The starting design is a 124-residue nanobody directed at the ATP-dependent Clp protease adaptor ClpS of Canibacter zhoujuaniae, and it sits with all three complementarity-determining regions (CDRs) against the target.

Target sequence: MSGAAGKQWQVVMHNCPVLVYGYVFSVLLELTEFTRKEITGFVNEAHNFGSCELYTGDKEQAWLLAERLHGYGIIATLQELP

Starting design: QVQLQESGGGLVQAGGSLRLSCATSTHISSNYIMAWFRQAPGKEREFVAVLSVGKGRTDYANSVKNRFTISRDNAKNTVYLQMNSLKPEDTAVYYCAANRGVFLSTKPSEYNNWGQGTQVTVSS

A model of the two together, with the target as the first chain:
């Protein structure tokens, strides 16, 4: 019955000029439960605006996402929200 | 902020079937992970089944594989747990849980939305 009182965590993926669109798409598709439509949106947003918010929520989910992206050379930042 | 309400529990003889429902207060977006857990008296809450709303990927505890099926009806904002070949060991309060997540999770601590539970009792 208790809700989590902990702070939310945000993962932002940043555009990397040397990585091809298809590579980033394939990594997100393999690593996550995101749909193809969601991934297309994320990759397009990062390309068009320099970054995109992939996830805001649970610390462990956010941390794991950031770690896995870093393992594939994808630039991502993890930040605790106020 | 998503409210969850379980229903469909009851008393059933061993070998029987029940279908549990978990109604959500709002449409659940594709980035949600939905799960069922259960808790028998004196025991910790135990993972039963999980479903990713977006991809529809599922996973099950070994003790319920091939007997239980988690599924979802987008039109009705409802997640189901079909329980077949029930055993006395399946007796427990069953809880529906939800979280926004990017990976399937079997850990209760990773879920921040819970229903109040529905009792399932399997008699021998």
């Amino acid at each position: 019955m208790s809700g989590a009182a902990g702070k939310q965590w945000q993962v932002v993926m940043h555009n990397c000029p040397v990585l091809v669109y298809g590579y980033v798409f394939s990594v997100l598709l393999e690593l996550t439960e995101f749909t193809r439509k969601e991934i297309t949106g994320f990759v397009n947003e990062a390309h068009n605006f320099g970054s995109c918010e992939l996830y805001t929520g649970d610390k462990e989910q956010a941390w794991l996402l950031a770690e896995r992206l870093h393992g594939y050379g994808i630039i991502a930042t993890l930040q605790e929200l106020p | 902020q998503v409210q969850l309400q379980e229903s469909g529990g009851g008393l059933v003889q061993a070998g029987g079937s029940l279908r549990l429902s978990c109604a959500t207060s709002t449409h659940i977006s594709s980035n949600y992970i939905m799960a069922w857990f259960r808790q028998a008296p004196g025991k910790e809450r135990e993972f039963v089944a999980v479903l990713s709303v977006g991809k529809g990927r599922t996973d099950y505890a070994n003790s319920v594989k091939n007997r239980f099926t988690i599924s979802r009806d987008n039109a009705k904002n409802t997640v189901y747990l079909q329980m077949n070949s029930l055993k006395p060991e399946d007796t427990a309060v069953y809880y529906c849980a939800a979280n926004r997540g990017v990976f399937l999770s079997t850990k209760p601590s990773e879920y921040n939305n819970w229903g109040q539970g529905t009792q399932v009792t399997v008699s021998s």

Residues are numbered sequentially along each chain, without an antibody scheme. Plausible as they may be, all structures and binding effects described here are computed, not measured.

The binder's I33, S52, K55, R57 and L104 gather around E33, on a target loop. From CDR3, V102 and F103 lie against a largely nonpolar surface that includes target F34, Y55, L64 and L65. Binder S30, R100 and E110 add hydrogen bonds to target E38, Y55 and Q61, respectively. Each step makes one replacement in the reference, meaning the best design so far.

## Step 1: R57Y

Relative to the reference, R57Y is predicted to reduce binding sharply. This CDR2 arginine rests against target E33 and forms a salt bridge with it. The tyrosine variant cannot be placed reliably, so its contacts are unknown, but loss of the positive charge is a likely cause.

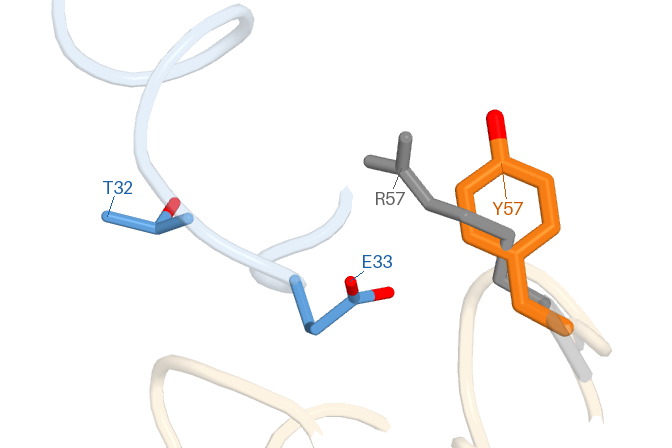
R57Y beside target T32 and E33, with the old side chain gray, the new one orange and target residues blue. These views use one predicted model apiece and draw its polar contacts as dashes; a bond that most other predictions lack is treated as absent in the text.

## Step 2: E110Q

E110Q is a predicted gain for binding. The CDR3 glutamate hydrogen-bonds to target Q61 but lies near the like charges of target D58 and E60. Glutamine keeps that bond and also packs against and hydrogen-bonds to E60. A neutral amide of similar size probably relieves repulsion, and E110Q is carried forward.

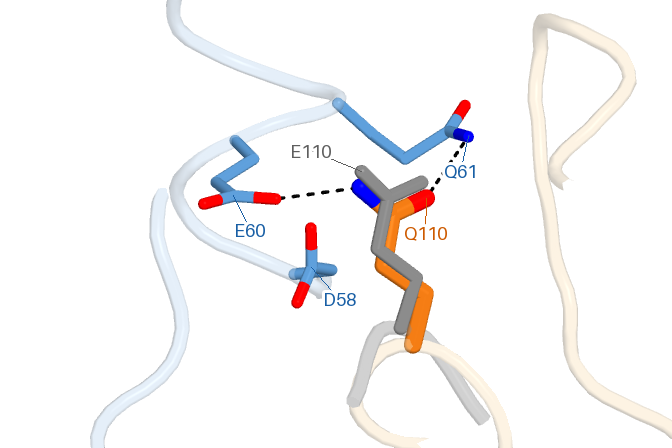
E110Q with target D58, E60 and Q61.

## Step 3: V53W

For V53W, modelling indicates essentially unaltered binding. Neither valine nor the much larger tryptophan makes a lasting target contact from this CDR2 position, which may explain the indifference. The reference keeps valine.

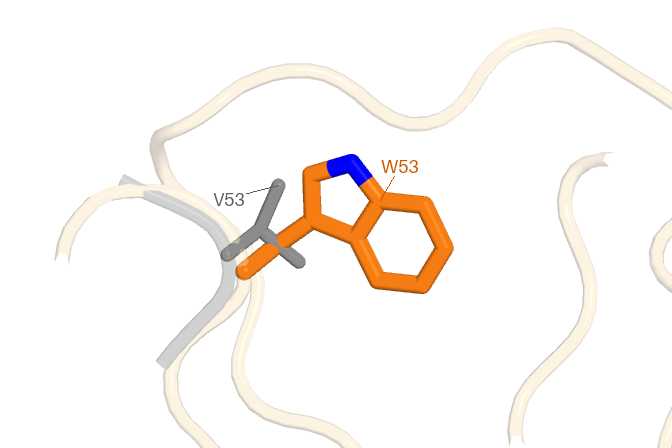
V53W, with no target residue near enough to be drawn.

## Step 4: I33H

With I33H swapped in, the nanobody is expected to bind more weakly. In the current reference this CDR1 isoleucine only grazes target Q61, whereas histidine lies against target E33. The apparent gain in contact does not explain the loss, and isoleucine stays.

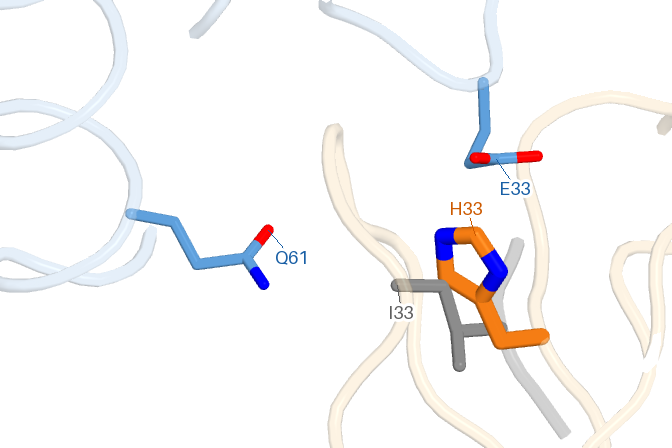
I33H with target E33 and Q61.

## Step 5: S30N

Variant S30N behaves in the prediction as a compromised binder and is set aside. The CDR1 serine hydrogen-bonds to target E38, while asparagine loses that bond and merely brushes target T35. Binder F103 also stops packing against target Q61. The short hydroxyl seems better placed than an amide to meet the carboxylate.

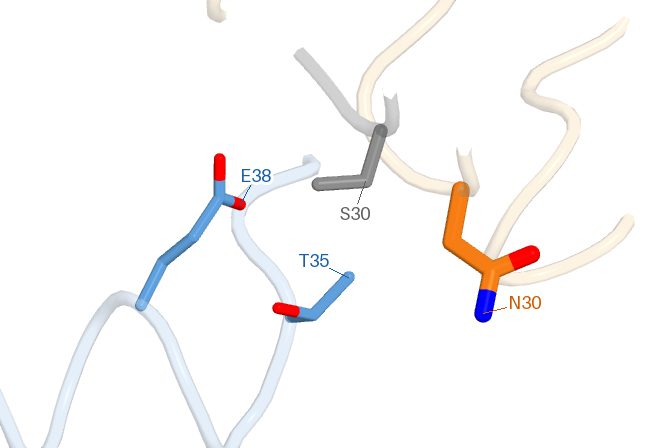
S30N with target T35 and E38.

## Step 6: R57K

R57K is evaluated next, and the resulting binder is predicted to be looser than the reference. Lysine preserves the packing and salt bridge with target E33, and binder K107 gains contact with target E60, so the contacts offer no clear cause. Arginine is retained; its broad guanidinium group may engage the carboxylate better than an amine does.

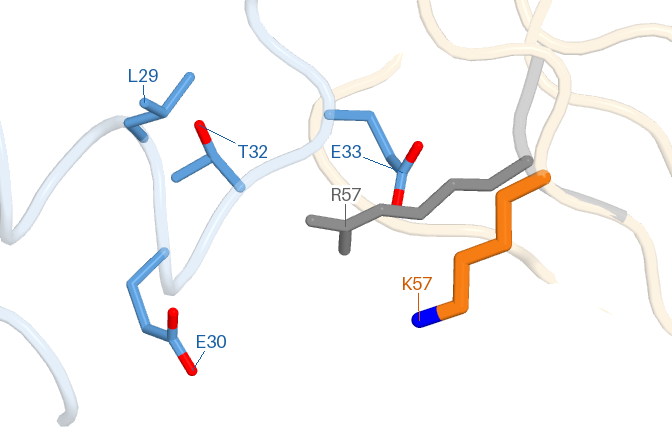
R57K with target L29, E30, T32 and E33.

## Step 7: F103V

The computed effect of F103V is to reduce binding. The CDR3 phenylalanine spans target L31, T32, Q61, L64, L65 and R68. Valine keeps the backbone hydrogen bond to Q61 but packs only against L64 and L65, suggesting that it is too small for the site.

Elsewhere, binder R57 gains a bond to the backbone of target T32, but binder S30 and Q110 lose their bonds to target E38 and E60, and binder V102 leaves target L65. Phenylalanine stays.

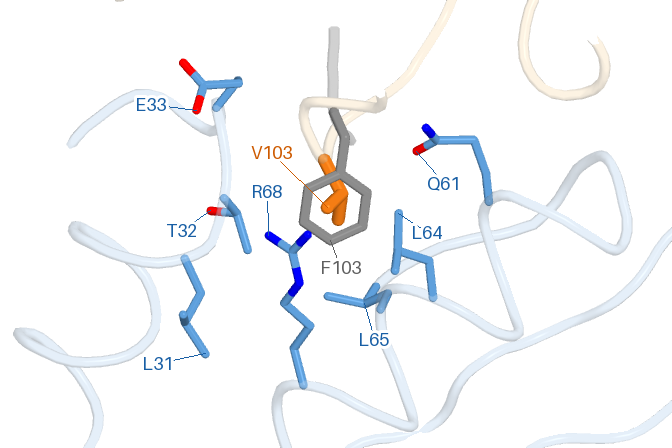
F103V amid target L31, T32, Q61, L64, L65 and R68.

## Step 8: T106D

T106D is a computed gain for binding and joins E110Q in the reference. Neither side chain at this CDR3 position touches the target consistently, although binder Q110 now packs against target D58. The benefit may be indirect, perhaps through loop conformation, but the contacts do not establish this.

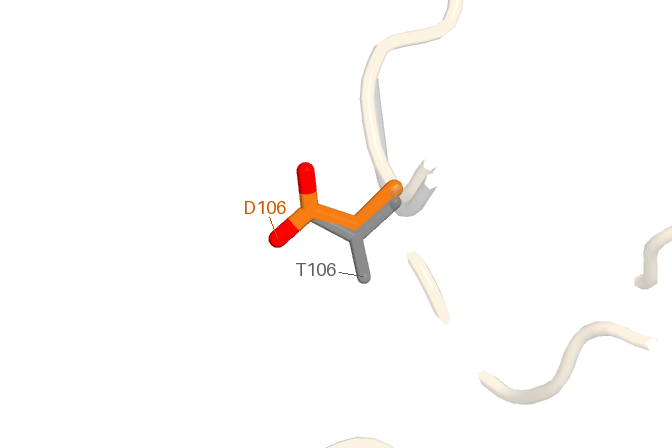
T106D, with no target residue close enough to show.

## Step 9: F103L

The prediction for F103L is severely impaired binding. Phenylalanine's broad contact with target T32 and the helix from Q61 to R68 gives way to a complex with no dependable arrangement. Together with the valine result, this suggests that hydrophobicity alone cannot substitute for the ring's size and flat shape. The reference is unchanged.

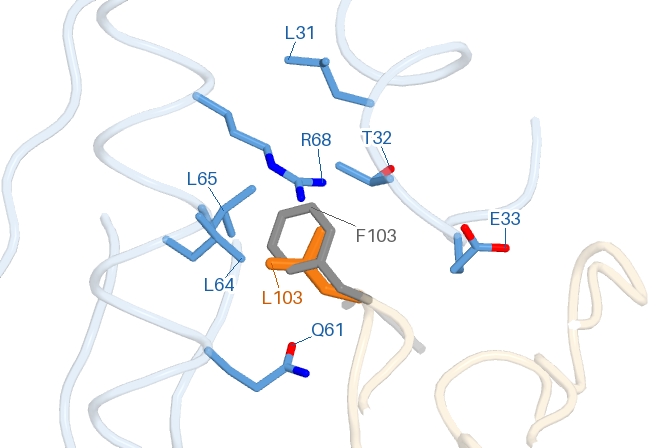
F103L with target L31, T32, Q61, L64, L65 and R68.

## Step 10: S30Q

Introducing S30Q leaves a weaker binder in the model. Glutamine packs against and hydrogen-bonds to target T35, but serine's bond to target E38 disappears, as does a salt bridge between binder K107 and target E60. Both amides tried here thus trade E38 for T35, apparently a poor exchange, and serine remains.

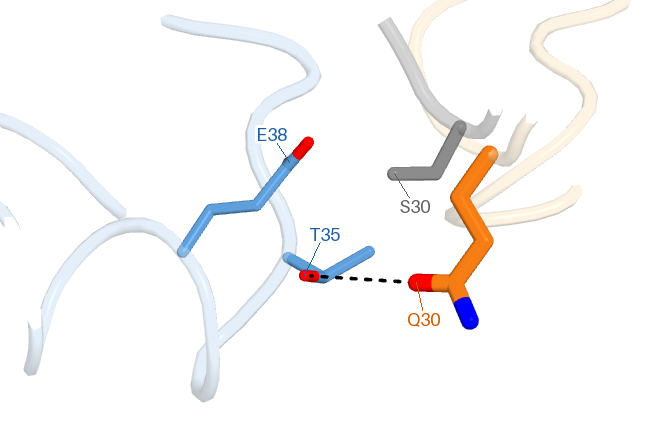
S30Q with target T35 and E38.

## Step 11: L104I

Variant L104I is modelled as a poorer binder and is not kept. Both isomers rest against target E33 from CDR3. Binder I33 gains contact with that glutamate, but binder R100 loses a hydrogen bond to the backbone of target T56, and binder Q110 no longer packs against target D58. Branching closer to the backbone may shift the loop.

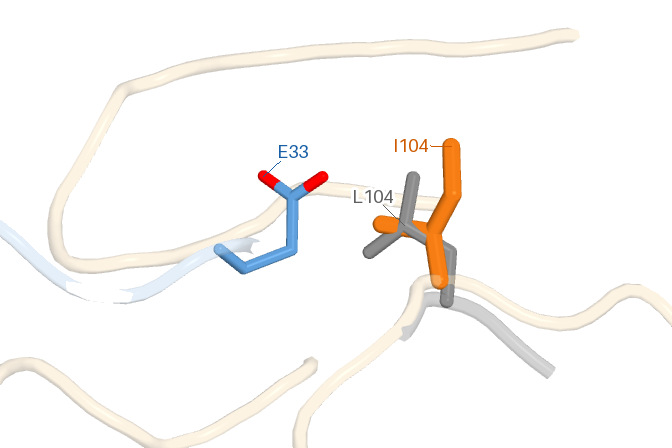
L104I beside target E33.

## Step 12: G101M

When G101M is evaluated, the result is a tighter predicted binder than the reference. The CDR3 glycine scarcely reaches target Y55 and Q61, whereas methionine packs against Q61. Binder I33 also gains contact with target E33, though binder R100 loses its bond to the backbone of target T56. The flexible side chain plausibly fills unused space, and G101M is carried forward.

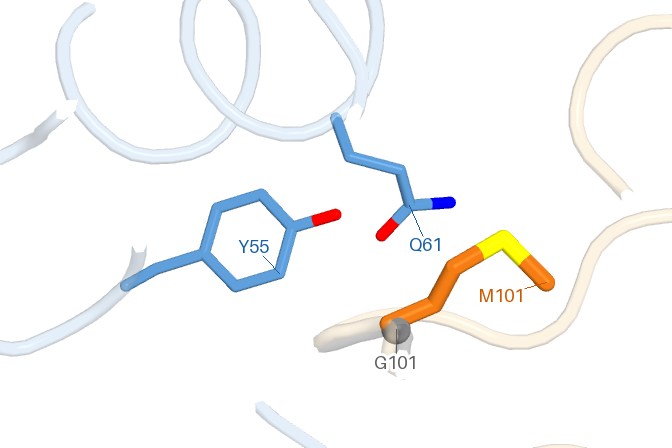
G101M with target Y55 and Q61.

## Step 13: K55I

K55I does essentially nothing to predicted binding. The CDR2 lysine hydrogen-bonds to the backbone of target L29 and T32 and lies against target E33. Isoleucine gives up those bonds but packs against target E33 and T35, which may compensate. Lysine stays in the reference.

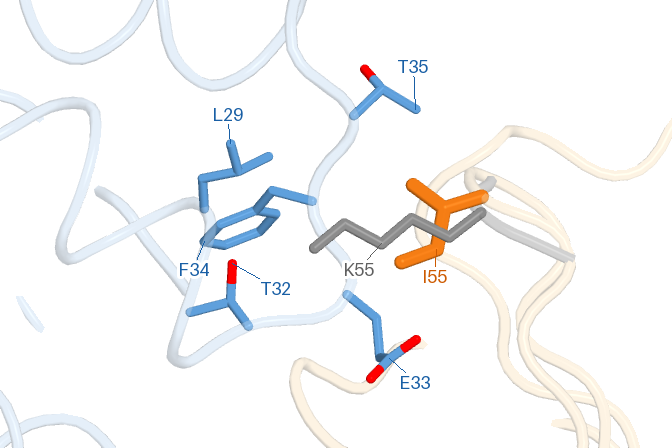
K55I with target L29, T32, E33, F34 and T35.

## Step 14: S109N

S109N is binding-neutral in the prediction and is not adopted. The CDR3 serine makes only glancing contact with target D58, and asparagine does no more than skim target D58 and E60. The position appears peripheral to the interface.

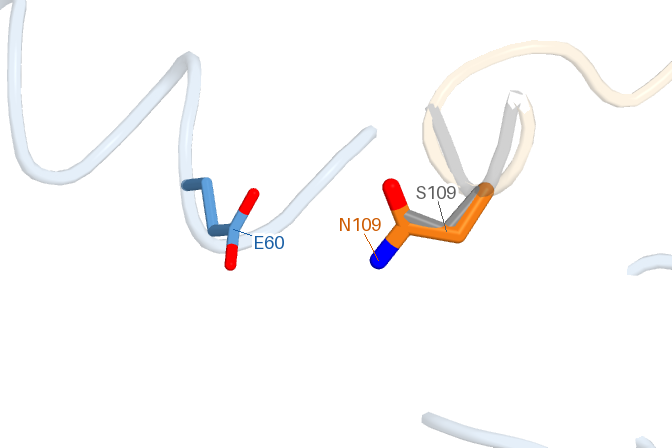
S109N near target E60.

## Step 15: K55Y

Modelling of K55Y gives greatly impaired binding, so lysine is retained. Tyrosine keeps contact with target E33 but loses the bonds to the backbone of target L29 and T32. Isoleucine loses them too without penalty, so that alone is not the explanation. The rigid ring may fit poorly, and it lacks isoleucine's contact with target T35.

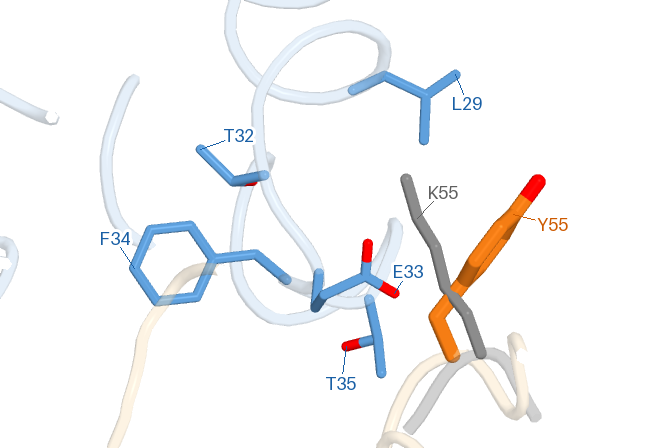
K55Y with target L29, T32, E33, F34 and T35.

## Step 16: F103R

With F103R in place, the nanobody ends up a far weaker predicted binder, and the replacement is discarded. Phenylalanine touches target L31, L64 and L65 as well as R68, while the arginine variant yields no trustworthy placement. A positive charge is presumably ill suited to lying among leucines and beside another arginine.

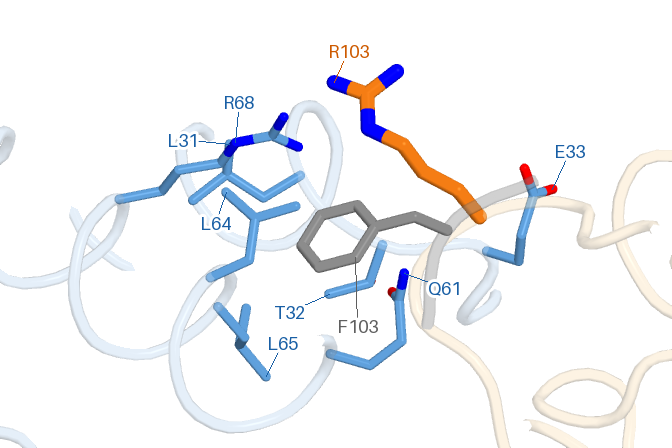
F103R amid target L31, T32, Q61, L64, L65 and R68.

## Step 17: M101S

Variant M101S behaves computationally as a badly compromised binder. Serine exchanges methionine's packing against target Q61 for a hydrogen bond to it. Meanwhile the backbones of binder R100 and F103 lose their bonds to target Y55 and Q61, and binder I33 leaves target E33. Methionine, which stays, seems to seat CDR3 better than a small polar residue can.

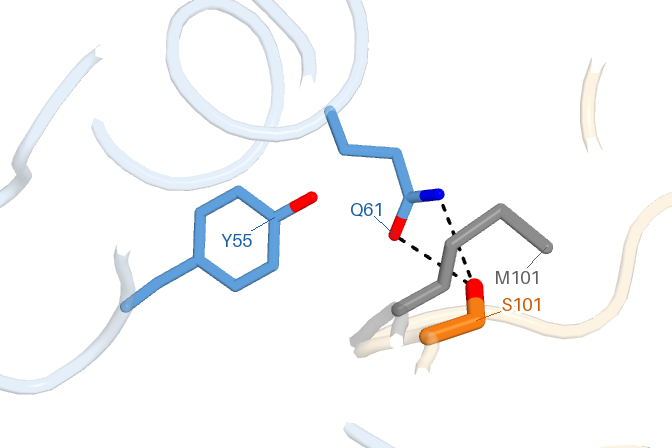
M101S with target Y55 and Q61.

## Step 18: V102L

Evaluation of V102L yields a binder predicted to be much looser than the reference. Leucine keeps valine's backbone bonds to target E33 and Q61 and its packing against target F34, Y55 and L65, but loses target T32. Binder I33 and L104 both lose contact with target E33, while binder K55 and Q110 gain bonds to the target's F34 backbone and D58, respectively. The extra bulk may displace neighbouring residues, and valine is kept.

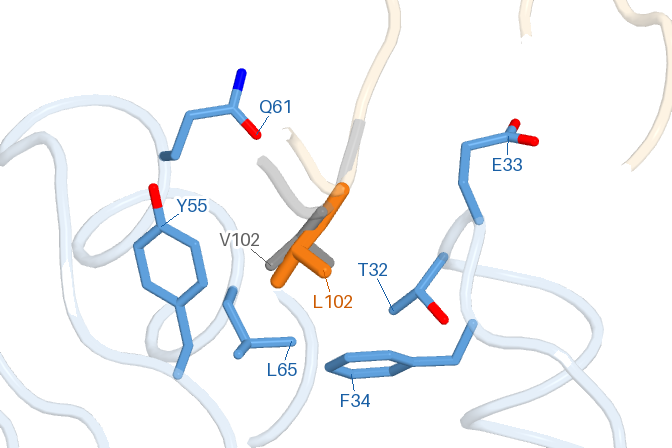
V102L with target T32, E33, F34, Y55, Q61 and L65.

## Step 19: K55R

Relative to the reference, K55R leaves computed binding essentially unchanged. Arginine preserves lysine's contacts, adds a bond to the backbone of target F34, and packs against target L29 and F34. Binder R57 also gains a bond to the backbone of target T32. These additions bring no evident advantage, and the replacement is not adopted.

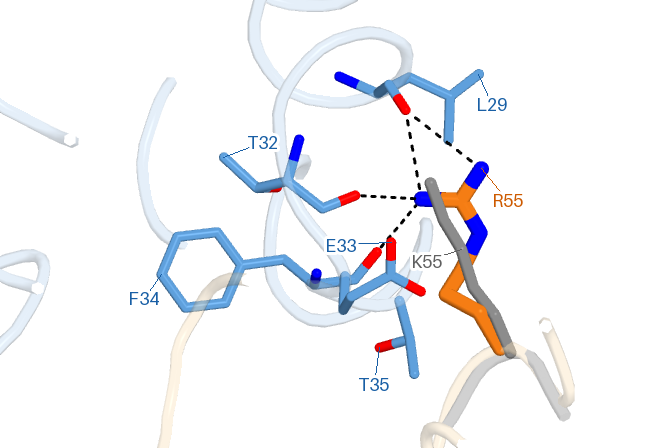
K55R with target L29, T32, E33, F34 and T35.

## The final design and the target's preferences

The best design carries G101M, T106D and E110Q, all in CDR3. It is predicted to bind far better than the starting design, and its interface is modelled with confidence.

Final design: QVQLQESGGGLVQAGGSLRLSCATSTHISSNYIMAWFRQAPGKEREFVAVLSVGKGRTDYANSVKNRFTISRDNAKNTVYLQMNSLKPEDTAVYYCAANRMVFLSDKPSQYNNWGQGTQVTVSS

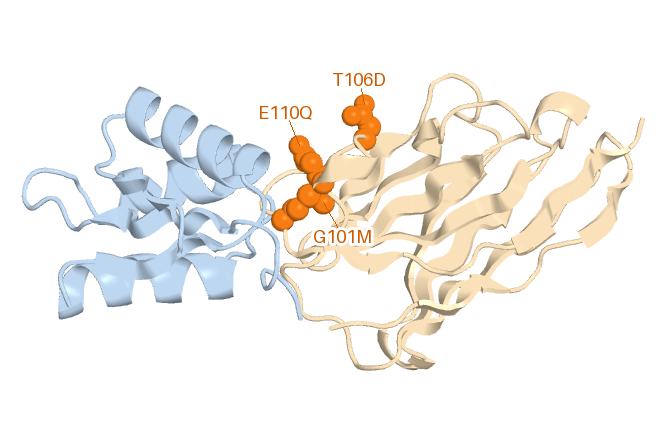
The final complex, with the target pale blue, the binder pale orange and side chains that differ from the start as orange spheres.

The predictions favor a closely fitted nonpolar core in the binder's CDR3: methionine at 101 against target Q61, compact valine at 102 against target F34, Y55 and L65, and phenylalanine at 103 across target L31, L64 and L65. Around target E33 they favor arginine at binder position 57, supported by binder I33 and L104, and a small hydroxyl at binder position 30 to meet target E38. Beside the acidic target D58 and E60, neutral glutamine is preferred to glutamate at binder position 110. Aspartate at binder position 106 helps for reasons that remain unclear.

Binder positions 53 and 109 tolerate the replacements tried, and binder position 55 accepts lysine, arginine or isoleucine, but not tyrosine. Elsewhere in the binder, the predictions argue against smaller aliphatic residues or arginine at 103, serine at 101, amides at 30, histidine at 33 and tyrosine at 57. Even the conservative R57K, V102L and L104I lower predicted binding, so the target appears to demand the particular shape of these side chains as well as their chemical class.